User: An arginine on a strand of archaeal bifunctional protein GlmU faces two aspartates of an 85-residue minibinder. What does the rest of the site look like?

Target: MAFFKDPTAIVESKKIGEGTKIWHFVHVRDGAEIGCDCVIGKSVYIDADVVIGDRVKIQNFVSVYKGVQIEDDVFIGPSVTFTNDLYPRAGSWDTCKIIPTIVKRGASIGANSTVVCGVTIEEYAMIGAGSVVTRDVPPLTLVYGNPAKVQGRVERDGVKV

Starting binder: GEEAVAYYLALLEEKLAILAELAEEAEASGYDPEDKDAAIDMALDVITVIYDLKDANNGEDEELAERLEEMKYALMRFMKFVDAQ

Predicted structure:
């Protein structure tokens, strides 16, 4: 077994990297890819065809919907919400309305934040807890608030400059 | 509005001039830590003004909006380049 899976998790994907740990009640859809040495917290949902890099930590109660890409070394705090349809309607099943979101290497997203689809969170950016991200976040930048605004700069280790 | 756009355009021009000087100083010093920090800080400050300017423009001048987007990406690349030095 190349990765750990709690018995309560449903892992349909066959592309899970070595050293990854998948905890209670996680659902990983078929076609999803998860790299090596990740930690996937309790009750996380990972949609079909989502690609997650190496050494990613996704805390409890996060849904990673189709259209979201997560690069290496990303941290996603508990209860973070990604959207993937800017103008959703209950009667629409058209996947061409999915607008992508990219979370680049080393970025951190604080607990209970919302990331509105169509943004890029650049390398080592930091999103403060409880934020609503509606715009691209520059590299090495701290943002927070609703809507999230630039608050300062951070180092690669997360220390505010 | 039109008055806010003019204000932020002037501010953008002023900060770009300062950034150019800080970028030259960083290169001349071989990217000394203090010079790197100053250049990156100013680049972020310019990006912040770009966001204010985009808000003031509110999509009305499409050519300006396009130029601001391009400038934003160039500034992000600059920040990553300097950080890597």
């Amino acid at each position: 077994m190349a990765f750990f899976k709690d018995p309560t998790a449903i892992v349909e994907s066959k592309k899970i990297g070595e050293g990854t740990k998948i905890w209670h009640f996680v659902h990983v859809r078929d076609g999803a890819e998860i790299g090596c040495d990740c930690v996937i917290g309790k009750s996380v949902y990972i949609d079909a065809d989502v690609v997650i890099g190496d050494r990613v930590k996704i805390q409890n109660f996060v849904s990673v919907y189709k259209g979201v890409q997560i690069e290496d070394d990303v941290f996603i705090g508990p209860s973070v919400t990604f959207t993937n349809d800017l103008y959703p309607r209950a009667g629409s099943w058209d996947t061409c309305k999915i607008i992508p979101t990219i979370v680049k290497r080393g970025a951190s997203i604080g607990a209970n934040s919302t990331v509105v689809c169509g943004v890029t969170i650049e390398e080592y950016a930091m999103i403060g807890a409880g934020s609503v991200v509606t715009r691209d976040v520059p590299p090495l930048t701290l943002v927070y608030g609703n809507p999230a605004k630039v608050q300062g700069r951070v180092e690669r280790d997360g220390v505010k400059v | 509005g039109e008055e806010a756009v003019a204000y932020y355009l002037a501010l953008l021009e002023e900060k770009l001039a300062i950034l150019a000087e800080l970028a030259e100083e960083a290169e001349a010093s071989g990217y000394d830590p203090e010079d790197k920090d100053a250049a990156i800080d100013m680049a972020l400050d310019v990006i912040t003004v770009i966001y204010d300017l985009k808000d003031a423009n509110n999509g009305e001048d499409e050519e300006l909006a396009e130029r601001l987007e391009e400038m934003k990406y160039a500034l992000m690349r600059f920040m990553k380049f300097v950080d890597a030095q």

Expert: That arginine is the target's R153, beside a largely nonpolar patch formed by P138, T141 and V150. Nearby loops add P139, L140 and the charged E122, E123, R135 and D136. The binder covers this surface with helices 2 and 3. All structures and binding effects here are computed, not measured.

User: What does Y51S in helix 2 do?

Expert: This variant is expected to be a much weaker binder. Y51 lies against the target's R135 and hydrogen-bonds to the backbone of D136. Serine is probably too short for either role, and no reliable binding arrangement emerges. Y51 stays.

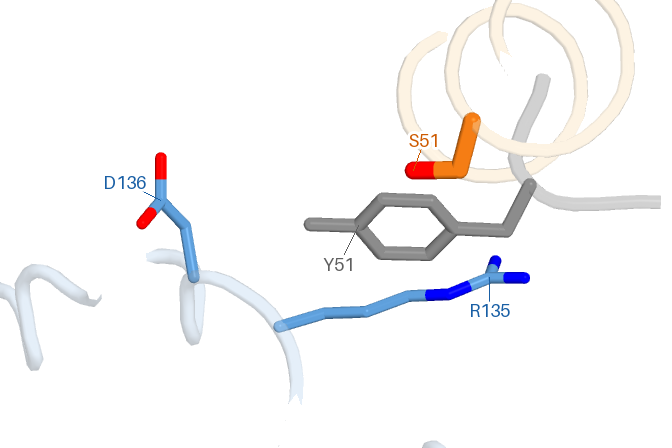
Y51S near target R135 and D136, with the old side chain gray, the new one orange and target residues blue. Only one of the repeated predictions is pictured each time, with dashes for its possible hydrogen bonds; the text goes by what most predictions agree on, which may be fewer bonds.

User: And L44D, on the same helix?

Expert: The modelled interface deteriorates sharply. L44 nestles among the target's P138, T141, V150 and R153, whereas the aspartate variant cannot be placed with confidence. Burying a charge there is likely costly, and leucine is kept.

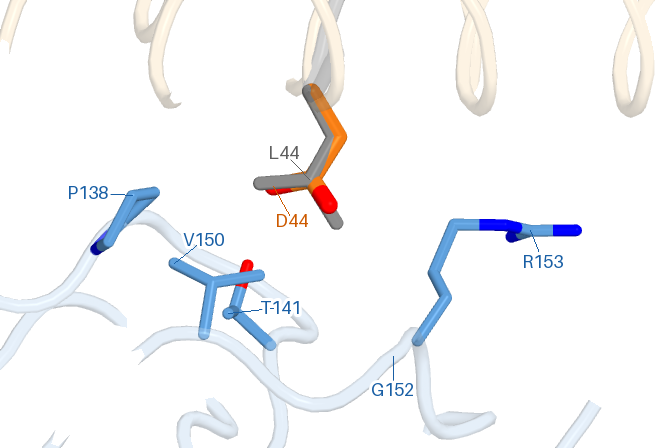
L44D laid onto the earlier pose, with target P138, T141, V150 and R153.

User: How does K80R in helix 3 fare?

Expert: The predicted effect is neutral. Arginine retains the salt bridges to the target's E122 and E123, the contact with P139 and the proximity to positive K104, losing only the packing against E123. Either positive side chain seems to serve, and K80 remains.

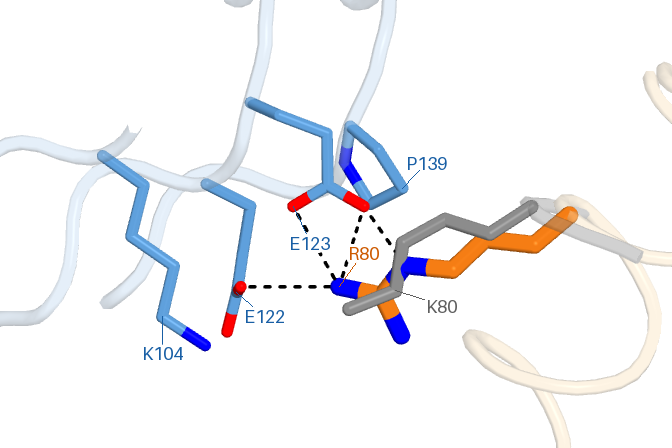
K80R among target K104, E122, E123 and P139.

User: What about Y51I?

Expert: It is computed to be highly unfavorable. The binder has no dependable placement, so hydrophobicity alone appears insufficient. Isoleucine lacks both the flat ring that meets the target's R135 and the hydroxyl that can reach the D136 backbone. The mutation is dropped.

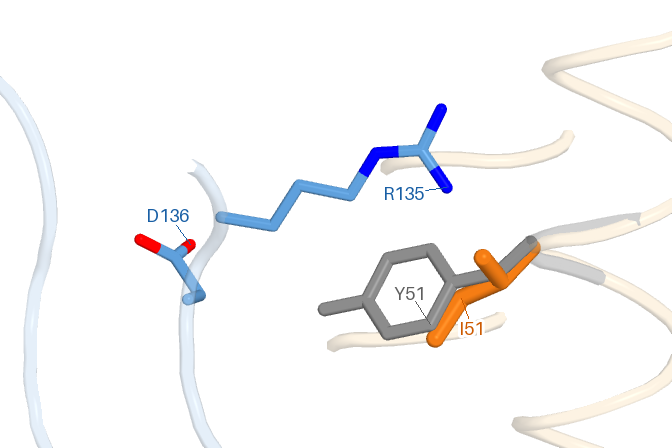
Y51I superimposed on the earlier pose, beside target R135 and D136.

User: What happens with I40L in helix 2?

Expert: The modelled interface improves, and this becomes the working design. Leucine rests on the target's R153 as isoleucine does, while the binder's L44 gains contact with target G152. The different branching may let the helix settle more snugly against the strand.

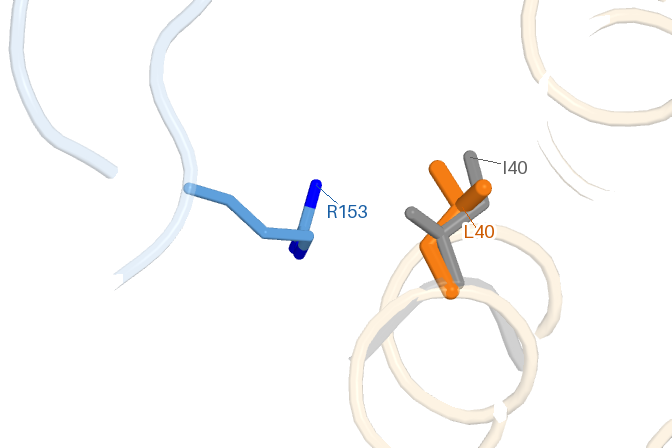
I40L next to target R153.

User: And L44M on that background?

Expert: The predicted effect is strongly negative, so L44 stays. Methionine touches the target's V150, G152 and R153 but gives up P138 and T141. Although binder M79 gains contact with target P139, compact leucine apparently fits the patch better than a longer, flexible chain.

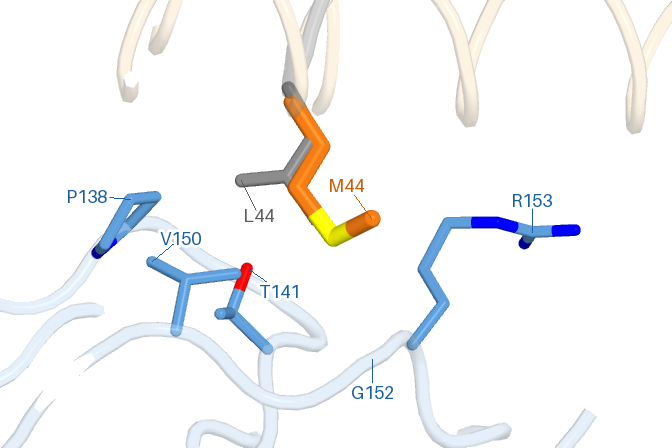
L44M with target P138, T141, V150, G152 and R153.

User: What comes of Y73R in helix 3?

Expert: Predicted binding is about the same. The tyrosine's hydrogen bond to target D136 disappears, and arginine finds no lasting partner. Binder K72 also stops packing against D136, while M79 meets target P139. That hydrogen bond looks dispensable, but the working design keeps Y73.

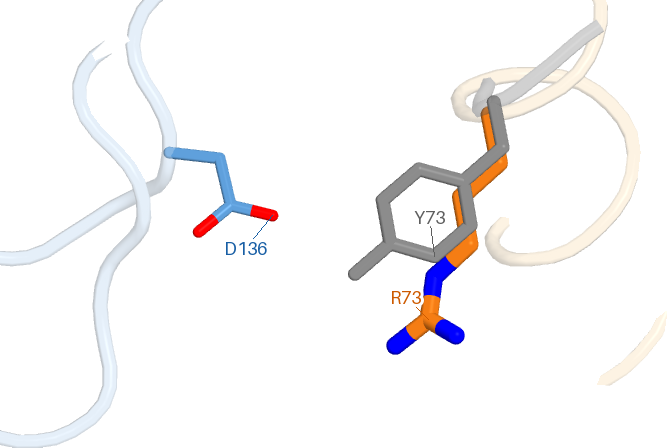
Y73R near target D136.

User: How about M79L, further along that helix?

Expert: A much weaker binder is expected, and M79 is retained. Methionine only grazes the target's P138, P139 and T141, while leucine presses against P139. Elsewhere, binder L44 loses target G152, and target D136 loses its packing with K72 and hydrogen bond with Y73. The branched side chain may nudge the binder out of position.

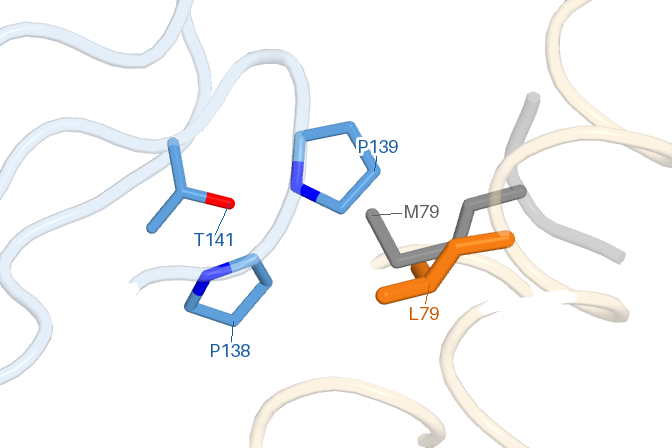
M79L beside target P138, P139 and T141.

User: What does D83V do near the end of helix 3?

Expert: The computed effect is negligible, so it is not carried forward. Valine keeps contact with the target's L140 but forfeits the salt bridge to R156. Binder M76 and M79 gain contacts with target D136 and P138, respectively, while L44 leaves G152 and Y73 loses its hydrogen bond. Gains and losses may cancel.

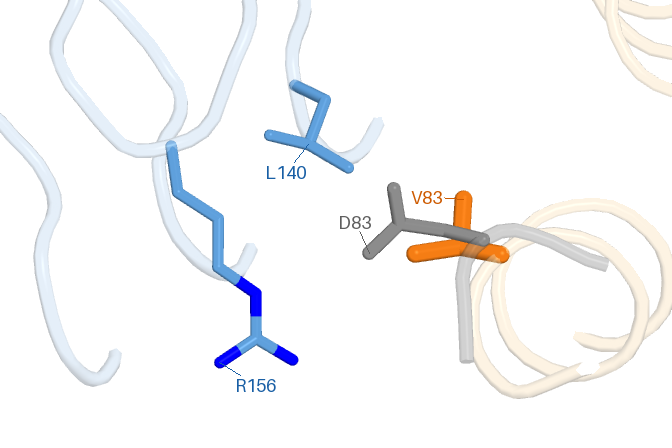
D83V with target L140 and R156.

User: And D41K in helix 2?

Expert: The modelled interface deteriorates greatly. D41 forms a salt bridge with the target's R153, which lysine hardly reaches. Replacing an attraction with a like charge is the probable cause, and D41 stays.

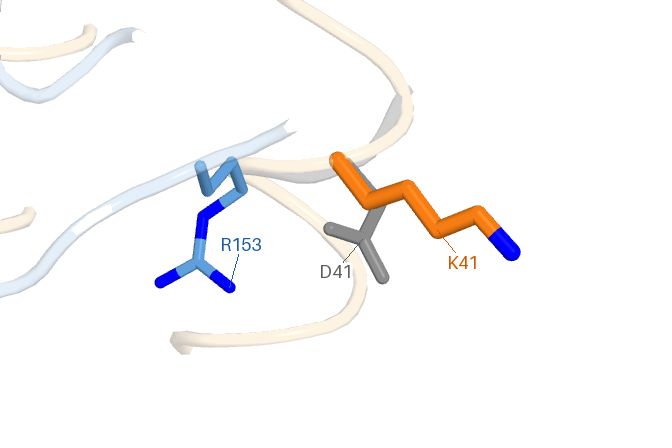
D41K near target R153.

User: What if M76I and D83L are made together in helix 3?

Expert: This variant is expected to be a stronger binder and becomes the working design, with L40 retained. I76 keeps the target's E122 but releases P138 and P139. L83 gives up the salt bridge to target R156 and covers P139 as well as L140. Binder M79 gains target P138, while the L44 contact with G152 and the Y73 hydrogen bond go. Nonpolar coverage of the proline loop may help, but neither mutation can be credited alone.

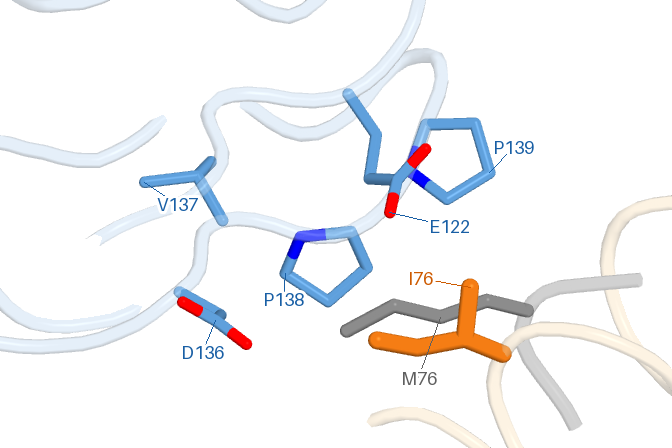
M76I with target E122, D136, P138 and P139.

User: How does K72R, also in helix 3, turn out?

Expert: It is computed to be very unfavorable, and K72 is kept. Both side chains pack against the target's D136 and form a salt bridge with it, and binder E69 even ceases to sit close to that like charge. The contacts do not explain this result.

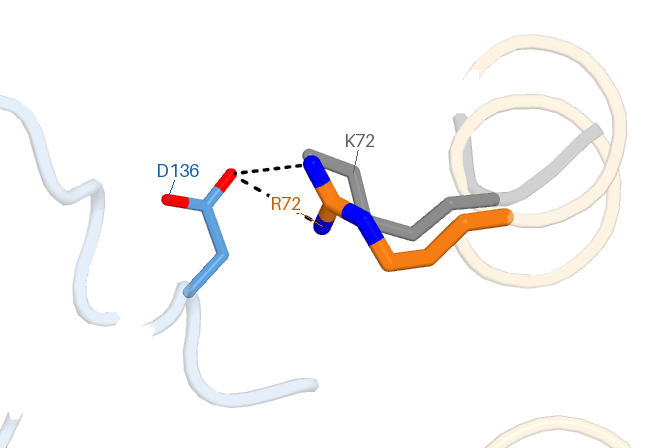
K72R beside target D136.

User: What about Y51W?

Expert: The predicted effect is negative. Tryptophan still leans on the target's R135 and adds V150, but loses the hydrogen bonds involving R135 and the D136 backbone. A larger ring seemingly cannot make up for them, so tyrosine remains.

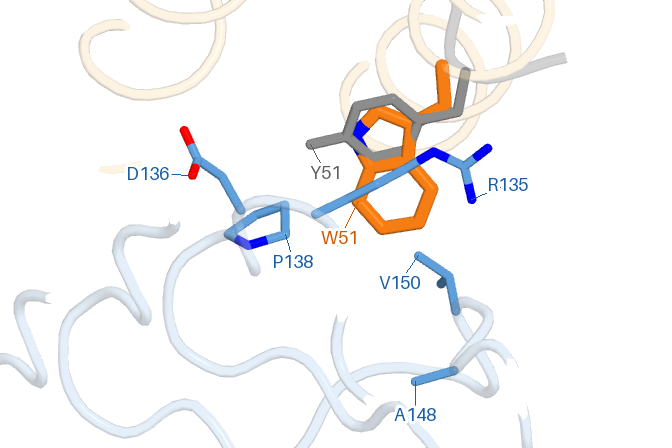
Y51W with target R135, D136 and V150.

User: And L44F?

Expert: This variant is expected to be a far weaker binder. Leucine fits against the target's P138, T141 and R153, but with phenylalanine the binder's placement becomes uncertain. The ring is probably too bulky, and L44 stays.

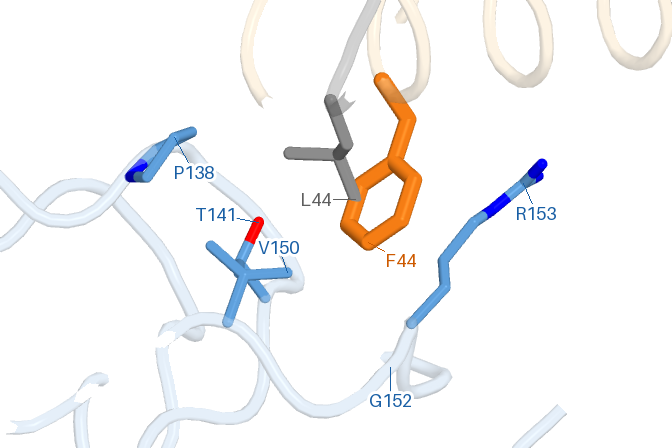
L44F overlaid on the earlier pose, among target P138, T141, V150 and R153.

User: What does K54M in helix 2 do?

Expert: The predicted effect is positive, and the mutation joins the working design. Lysine only brushes the target's R135, whereas methionine lies against it. This plausibly removes charge repulsion while adding packing along the arginine.

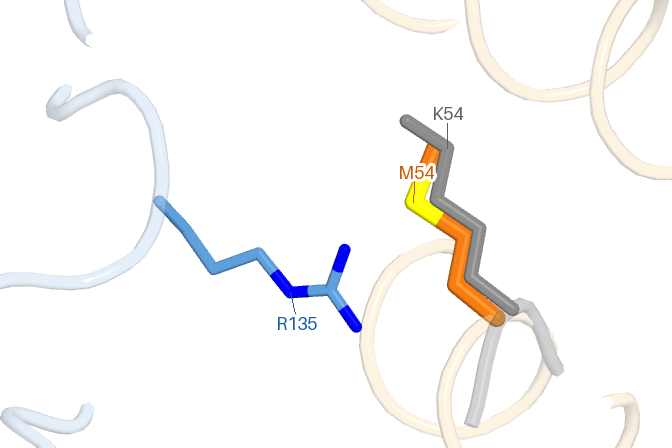
K54M next to target R135.

User: Which design is best overall?

Expert: The one carrying I40L, K54M, M76I and D83L. Its interface is predicted with confidence, and it is expected to be a much stronger binder than the starting design.

Final binder: GEEAVAYYLALLEEKLAILAELAEEAEASGYDPEDKDAALDMALDVITVIYDLMDANNGEDEELAERLEEMKYALIRFMKFVLAQ

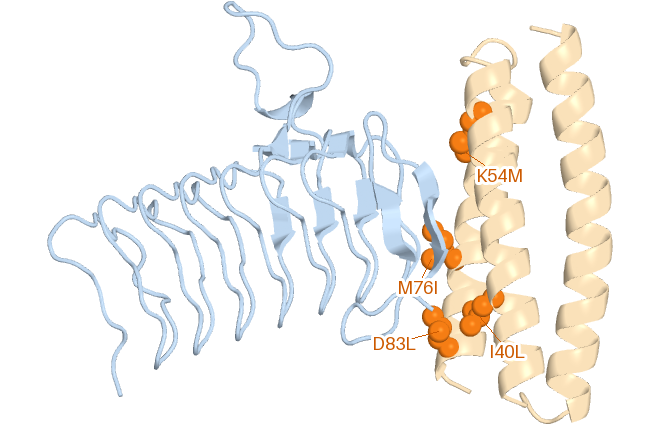
The final complex, with the target pale blue, the binder pale orange and side chains that differ from the start as orange spheres.

User: So what does this target want from a binder?

Expert: On helix 2, the predictions favor leucine at 44 for the target's P138, T141 and V150 patch, and tyrosine at 51 for R135 and the D136 backbone. They also favor pairing acidic and nonpolar side chains around the target's arginines: binder D41 and L40 at R153, and D55 and M54 at R135. The salt bridges from binder D37 and D55 are modelled but untested by mutation.

On helix 3, they favor lysine at 72 for target D136, and lysine or arginine at 80 for E122 and E123. Methionine at 79, with I76 and L83 as a pair, suits the surface from target E122 to the proline loop. Position 73 appears more tolerant.

The predictions argue against a charged, longer or aromatic side chain at 44, replacing Y51, a positive charge at 41, and even the conservative-looking K72R and M79L.